Side-chain substitutions in a minibinder against an actinomycete deaminase

We begin with a 93-residue minibinder that lays one of its strands along a CMP/dCMP-type deaminase domain-containing protein from Actinomycetes. All structures and binding effects here are computed estimates, and only experiments could confirm them.

Target: MYSEAELSGIDRRGLDRAIQAAADAKATGNLAFGAVLFDADGLEQGSAYNTVLTTGDPTEHAETQLVRLVAPRMTREELEKSTLYASCEPCPMCSGAIFSAGIRRVLYALPSARLRAIVDEAGGTRMPSLLLTTKQVLAAGEVESFVDGGFPIPAGEALFR

Starting binder: DDEDEAEIEVLAVEPLDDDMVELTFRVRMKSGVEVEQRIPIPRRDATFRLVFADPGGRVIDLRIAVRKLGENTLQITITFGRSQVTVEVEVDQ

Here is the predicted structure of the unmutated complex.
Amino acid sequence: MYSEAELSGIDRRGLDRAIQAAADAKATGNLAFGAVLFDADGLEQGSAYNTVLTTGDPTEHAETQLVRLVAPRMTREELEKSTLYASCEPCPMCSGAIFSAGIRRVLYALPSARLRAIVDEAGGTRMPSLLLTTKQVLAAGEVESFVDGGFPIPAGEALFR
Amino acid sequence: DDEDEAEIEVLAVEPLDDDMVELTFRVRMKSGVEVEQRIPIPRRDATFRLVFADPGGRVIDLRIAVRKLGENTLQITITFGRSQVTVEVEVDQ
Repeated sequence: MYSEAELSGIDRRGLDRAIQAAADAKATGNLAFGAVLFDADGLEQGSAYNTVLTTGDPTEHAETQLVRLVAPRMTREELEKSTLYASCEPCPMCSGAIFSAGIRRVLYALPSARLRAIVDEAGGTRMPSLLLTTKQVLAAGEVESFVDGGFPIPAGEALFR
Repeated sequence: DDEDEAEIEVLAVEPLDDDMVELTFRVRMKSGVEVEQRIPIPRRDATFRLVFADPGGRVIDLRIAVRKLGENTLQITITFGRSQVTVEVEVDQ
């Protein structure tokens, strides 16, 4: 019988799935951002990836699109027990969408600051960022959220190199 | 054409650990839209819903049912609207 203290198996699979979705975004010509939602049992309920460039809508971030897809299809109780996994740290817009949906557990692989460093080191061009972190935005909420990230997953960073 | 019909194909079922397998499947709709997904599913009786969108924003809403038939045998059913596929697979522990 394994100890239930081992959290990384399900959460690692969620992060790997989000990174897979990010790779799909890149293959369609979009920015390499992906997100997935697991229910309380670790079963995937939905996924999304960035479609900003293919739709022309600057709000079509992976996490915001994911919320739009799953929220009308899940009960509030189900959403409150779910976990959102993102390939990159959610921006403040996406953090607001997550909170509004009732999703209280968020994990991400690549921090926004690290992504900005990778792009800058490569000499790339990027849009200006809102610098509040997911954790800062969700900490301002009326209910508590769990946010963790910065897990070193090489496949996630490779999408930006 | 009929938005609730599709060709559904199970491409692979691979072990992940004692509790989970990885299901790879493809959905091809009458419109010509084709999506492929690779997701973990349980090695136990379970039914769950999977929703995602294609690059054009079309929502794809699926039901996946798993039935454990034996120690290493799973029955997997994927439903999209009126279309359904069921497979039986042997998967190592």

Binder V51, in strand 4, makes backbone hydrogen bonds with target strand residues Q45 and S47 and rests against L69 and R73 on a target helix. Binder R49, V59 and D61 also meet that helix, with D61 forming a salt bridge to R73. On the other side, binder D17, M20, Q37, R38, I39 and P40 gather around target R13 and R17, while binder P42, F48 and L50 cover target loop residues L43 and E44. This design is our first baseline, the best so far against which each mutant is compared.

1. D18->F is predicted to be neutral. This binder loop position makes no lasting contact with the target as either aspartate or phenylalanine, so the ring presumably has nothing to bury itself against. Binder R38 loses its backbone hydrogen bond to target R17, at little apparent cost. The baseline stays.

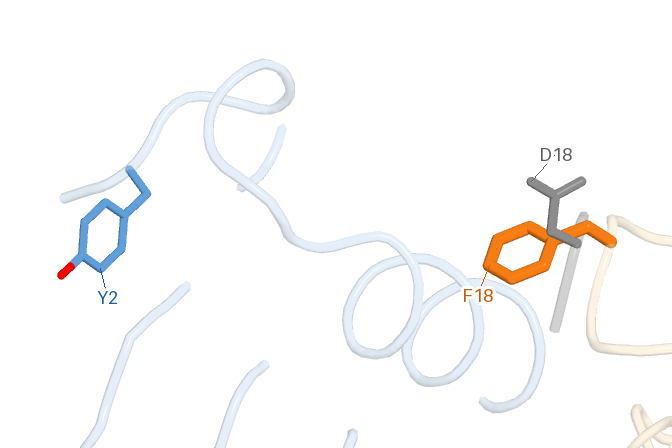
D18->F near target Y2, with the old side chain gray, the new one orange and target residues blue, as in every close-up. The close-ups each come from a single predicted structure, whose polar contacts are dashed; the text goes by what most predictions agree on, which may be fewer bonds.

2. V51->N is predicted to diminish binding. Asparagine still lies against target L69 and R73 and adds a hydrogen bond to R73, while binder L50 picks up target G46. However, the backbone bond to Q45 disappears. A polar amide probably suits this spot less well than valine, which favors strands and offers leucine a nonpolar surface. We keep valine.

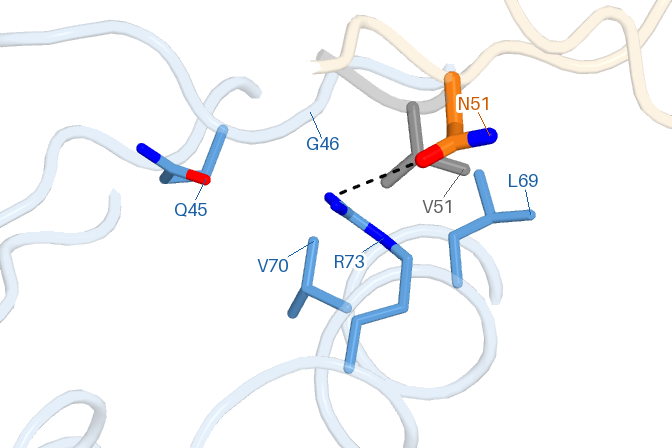
V51->N with target Q45, G46, L69, V70 and R73.

3. With R38->W, the modelled interface deteriorates. This strand 3 position trades a backbone hydrogen bond to target R17 for packing against R17 and Q20. The first mutant loses the same bond harmlessly, so the bulky ring may be the problem, though the contacts do not show how. The substitution is dropped.

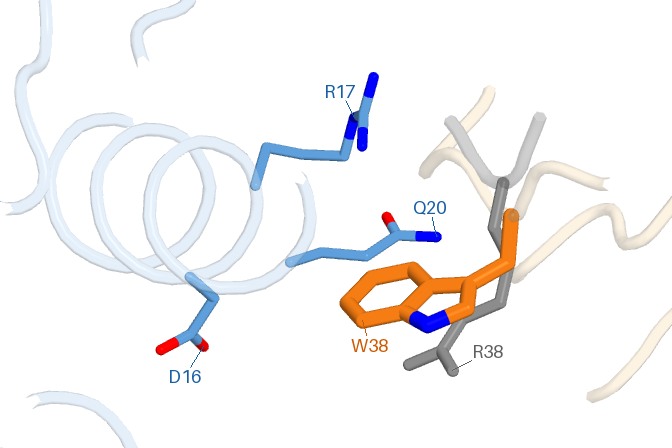
R38->W beside target D16, R17 and Q20.

4. F52->Q gives a predicted loss. The phenylalanine, in strand 4, only grazes target S47 and L69, whereas glutamine makes a hydrogen bond to S47. That bond evidently fails to compensate, perhaps because the ring helps support the binder's own structure. F52 remains.

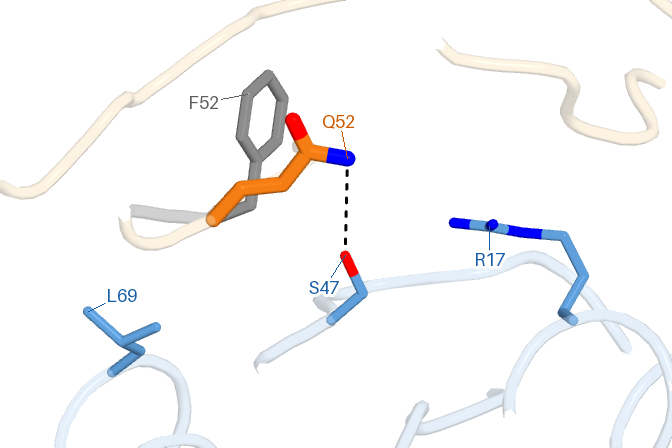
F52->Q with target R17, S47 and L69.

5. A53->K is predicted to boost binding. Alanine, further along strand 4, hardly reaches target S47, Q65 or L69. Lysine hydrogen-bonds to Q65 and lies against L69, although binder P55 loses contact with target T28. The likely benefit is reach, with a hydrocarbon stem for the leucine and an amino tip for the glutamine. This mutant becomes the baseline.

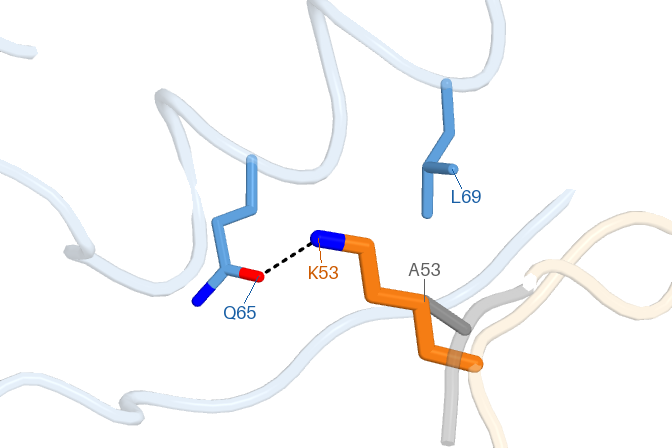
A53->K beside target Q65 and L69.

6. D17->W + L50->Q brings a large predicted loss. In strand 1, tryptophan gives up the salt bridge to target R13 and instead leans on G9 and R13. In strand 4, glutamine keeps leucine's contact with target E44 and adds a hydrogen bond to it. Losing the charge pair is a plausible cause, but we cannot separate the two substitutions. Neither is kept.

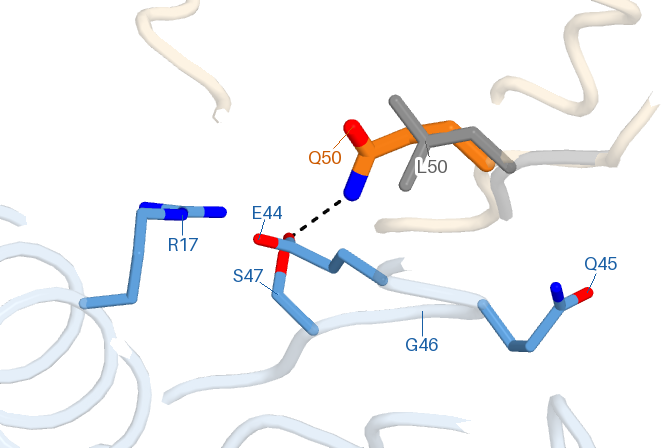
L50->Q with target R17, E44, Q45, G46 and S47.

7. D54->F is predicted to be strongly deleterious. Both side chains merely brush target Y49 from strand 4, but neighboring binder K53 no longer rests on target L69. The ring may disturb the local strand geometry, though so small a contact change hardly explains the size of the effect. Aspartate stays.

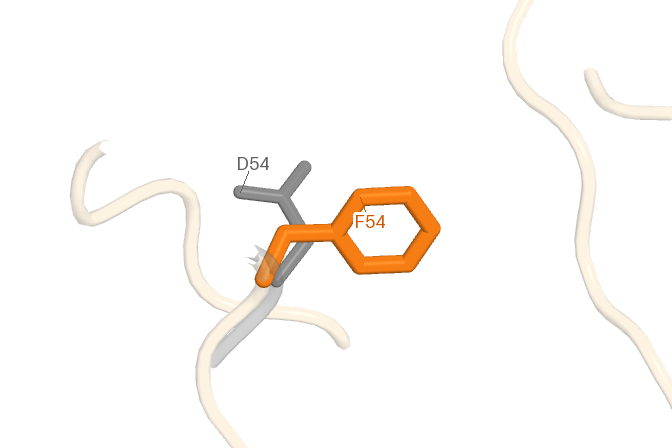
D54->F, with no target residue close enough to be drawn.

8. For P42->R + F52->I, predicted binding falls sharply. The baseline has proline in strand 3 against target L43, and F52 skimming S47 and L69. The mutant cannot be placed on the target reliably, so there are no new contacts to interpret. Either a charge in place of a rigid, nonpolar proline or the missing aromatic ring could be responsible. We discard both substitutions.

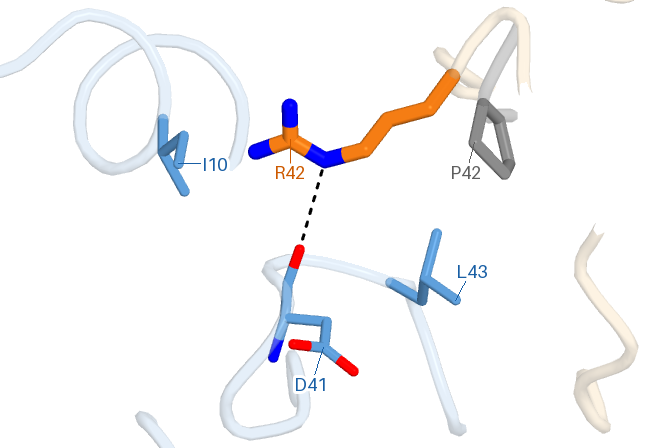
P42->R near target I10, D41 and L43.

9. F52->D + D61->V is predicted to diminish binding severely. Again, the binder's position is uncertain. Valine in strand 5 cannot replace aspartate's salt bridge to target R73, and position 52 exchanges a ring near S47 and L69 for a small charged group. Either could hurt, and the baseline is unchanged.

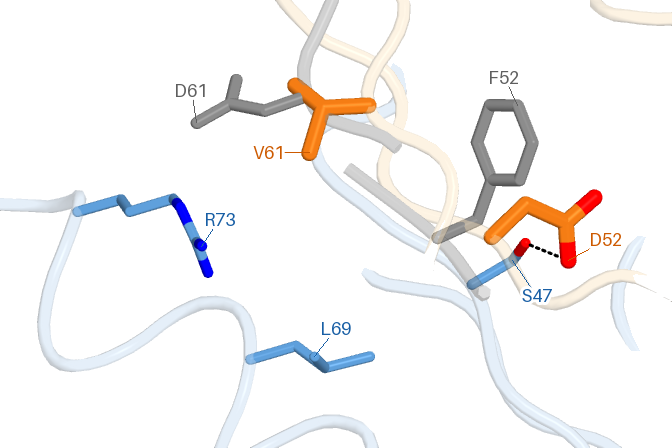
F52->D + D61->V with target S47, L69 and R73.

10. F52->Y produces a large predicted loss. Tyrosine grazes target S47 and L69 much as phenylalanine does, and binder M20, L50 and P55 even gain contacts with target R13, G46 and T28, respectively. The contacts do not explain this result. One possibility is that the binder has no comfortable place for the added hydroxyl, so we retain phenylalanine.

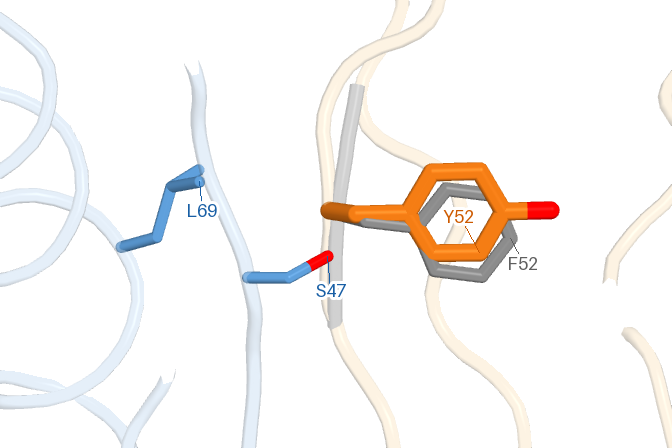
F52->Y beside target S47 and L69.

11. F48->Y is predicted to be beneficial. Either ring at this strand 4 position rests on target L43, and binder M20 regains its contact with target R13. The hydroxyl makes no evident bond to the target, so the reason for the gain is unclear. Notice that the same chemical change has opposite predicted effects at 48 and 52. Y48 joins K53 in the baseline.

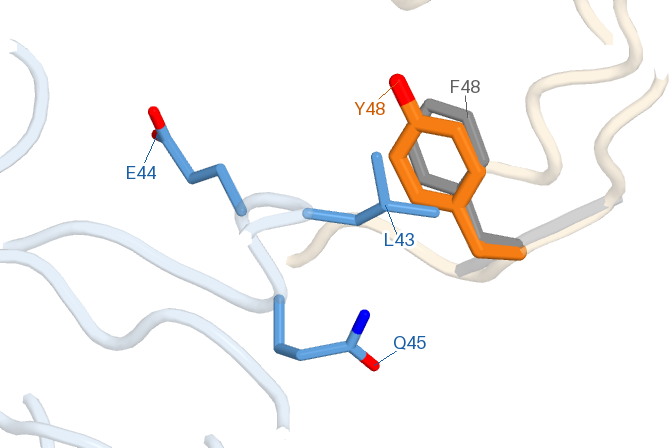
F48->Y with target L43, E44 and Q45.

12. Under F52->E, the modelled interface deteriorates badly. The light contact with target S47 and L69 gives way to a complex with no dependable arrangement. Since glutamine and tyrosine also fare worse, charge cannot be the whole explanation. The position seems to need phenylalanine's particular nonpolar shape, and it is left as it is.

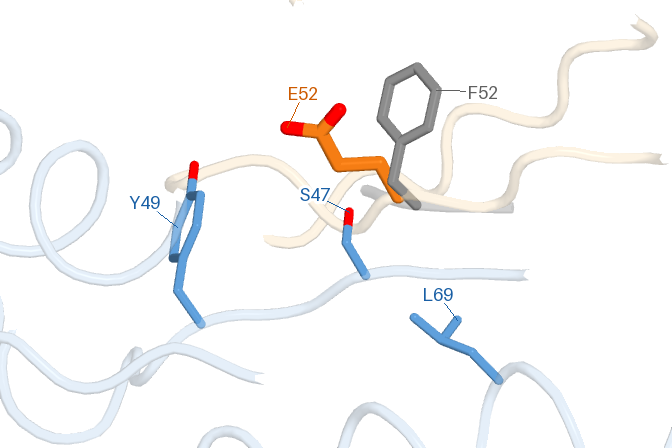
F52->E near target S47, Y49 and L69.

13. V51->Q is predicted to be highly deleterious. Glutamine preserves the backbone bonds to target Q45 and S47 and the packing on L69 and R73, and it hydrogen-bonds to R73. Binder F52 and P55 gain contact with target S47 and T28. But binder D61 loses both its packing and its salt bridge with R73, and K53 leaves L69. As with asparagine, an amide seems a poor substitute for compact valine, and this longer one may also displace its neighbors. V51 stays.

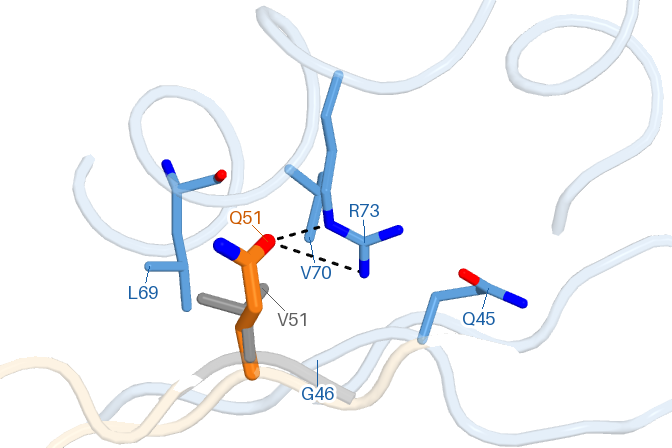
V51->Q with target Q45, G46, L69, V70 and R73.

14. M20->F + L50->N yields a predicted gain. In strand 2, phenylalanine keeps methionine's contact with target R13 and extends it to G42. At position 50, leucine's packing on target E44 becomes a hydrogen bond from asparagine to the E44 backbone. A flat ring suits arginine and glycine surfaces, and a short amide suits an exposed backbone, but we cannot assign the gain to either alone. Both enter the baseline.

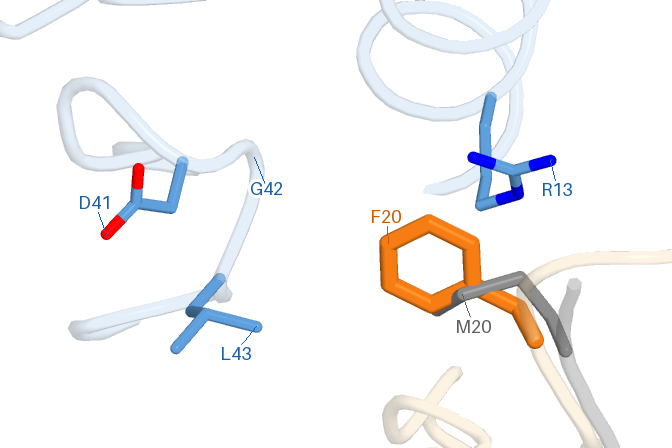
M20->F beside target R13, D41, G42 and L43.

15. R38->T leaves predicted binding essentially unchanged. By now the arginine only skims target R17 and Q20, and threonine only skims R17. This peripheral position apparently accepts a small side chain more readily than tryptophan. The baseline keeps arginine.

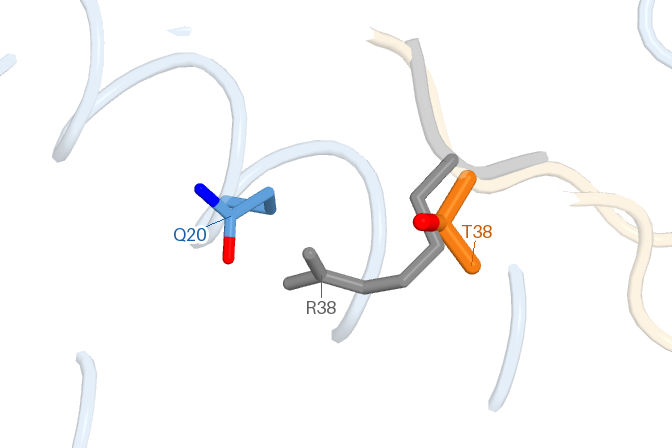
R38->T near target Q20.

The best design overall carries M20->F + F48->Y + L50->N + A53->K. Its interface is modelled with confidence, and it is predicted to bind far better than the starting design.

Final binder: DDEDEAEIEVLAVEPLDDDFVELTFRVRMKSGVEVEQRIPIPRRDATYRNVFKDPGGRVIDLRIAVRKLGENTLQITITFGRSQVTVEVEVDQ

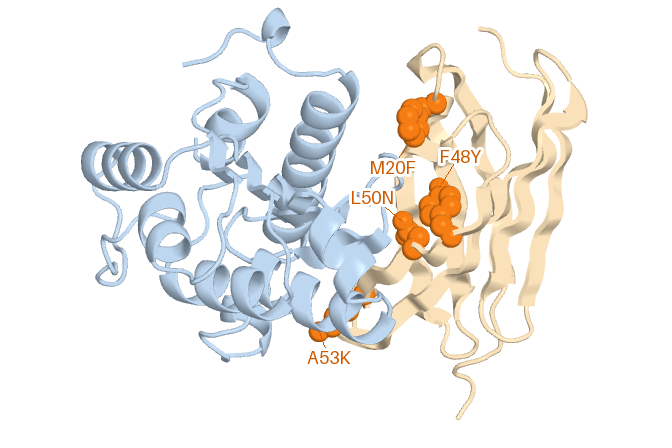
The final complex, with the target pale blue, the binder pale orange and side chains that differ from the start as orange spheres.

So what does this target want? The predictions favor a binder strand paired with target Q45 and S47, with compact, nonpolar V51 against L69 and R73. Around that helix, they favor the long side chain of K53 reaching Q65 and L69, and the best design retains V59 on L69 and acidic D61 opposite R73. At target R13, it pairs acidic D17 with aromatic F20. Along the target loop, it uses P42 and Y48 on L43, and I39 and a short amide, N50, at E44. Support for D17, P42 and D61, and for F20 and N50, comes only from paired substitutions, while the contacts of I39, P40, R49 and V59 are untested.

The predictions argue against amides at binder position 51, large rings at 38 and 54, and replacing F52, even though it scarcely meets the target. An extra hydrogen bond is not enough by itself, and a side chain that makes little contact may still be one to keep.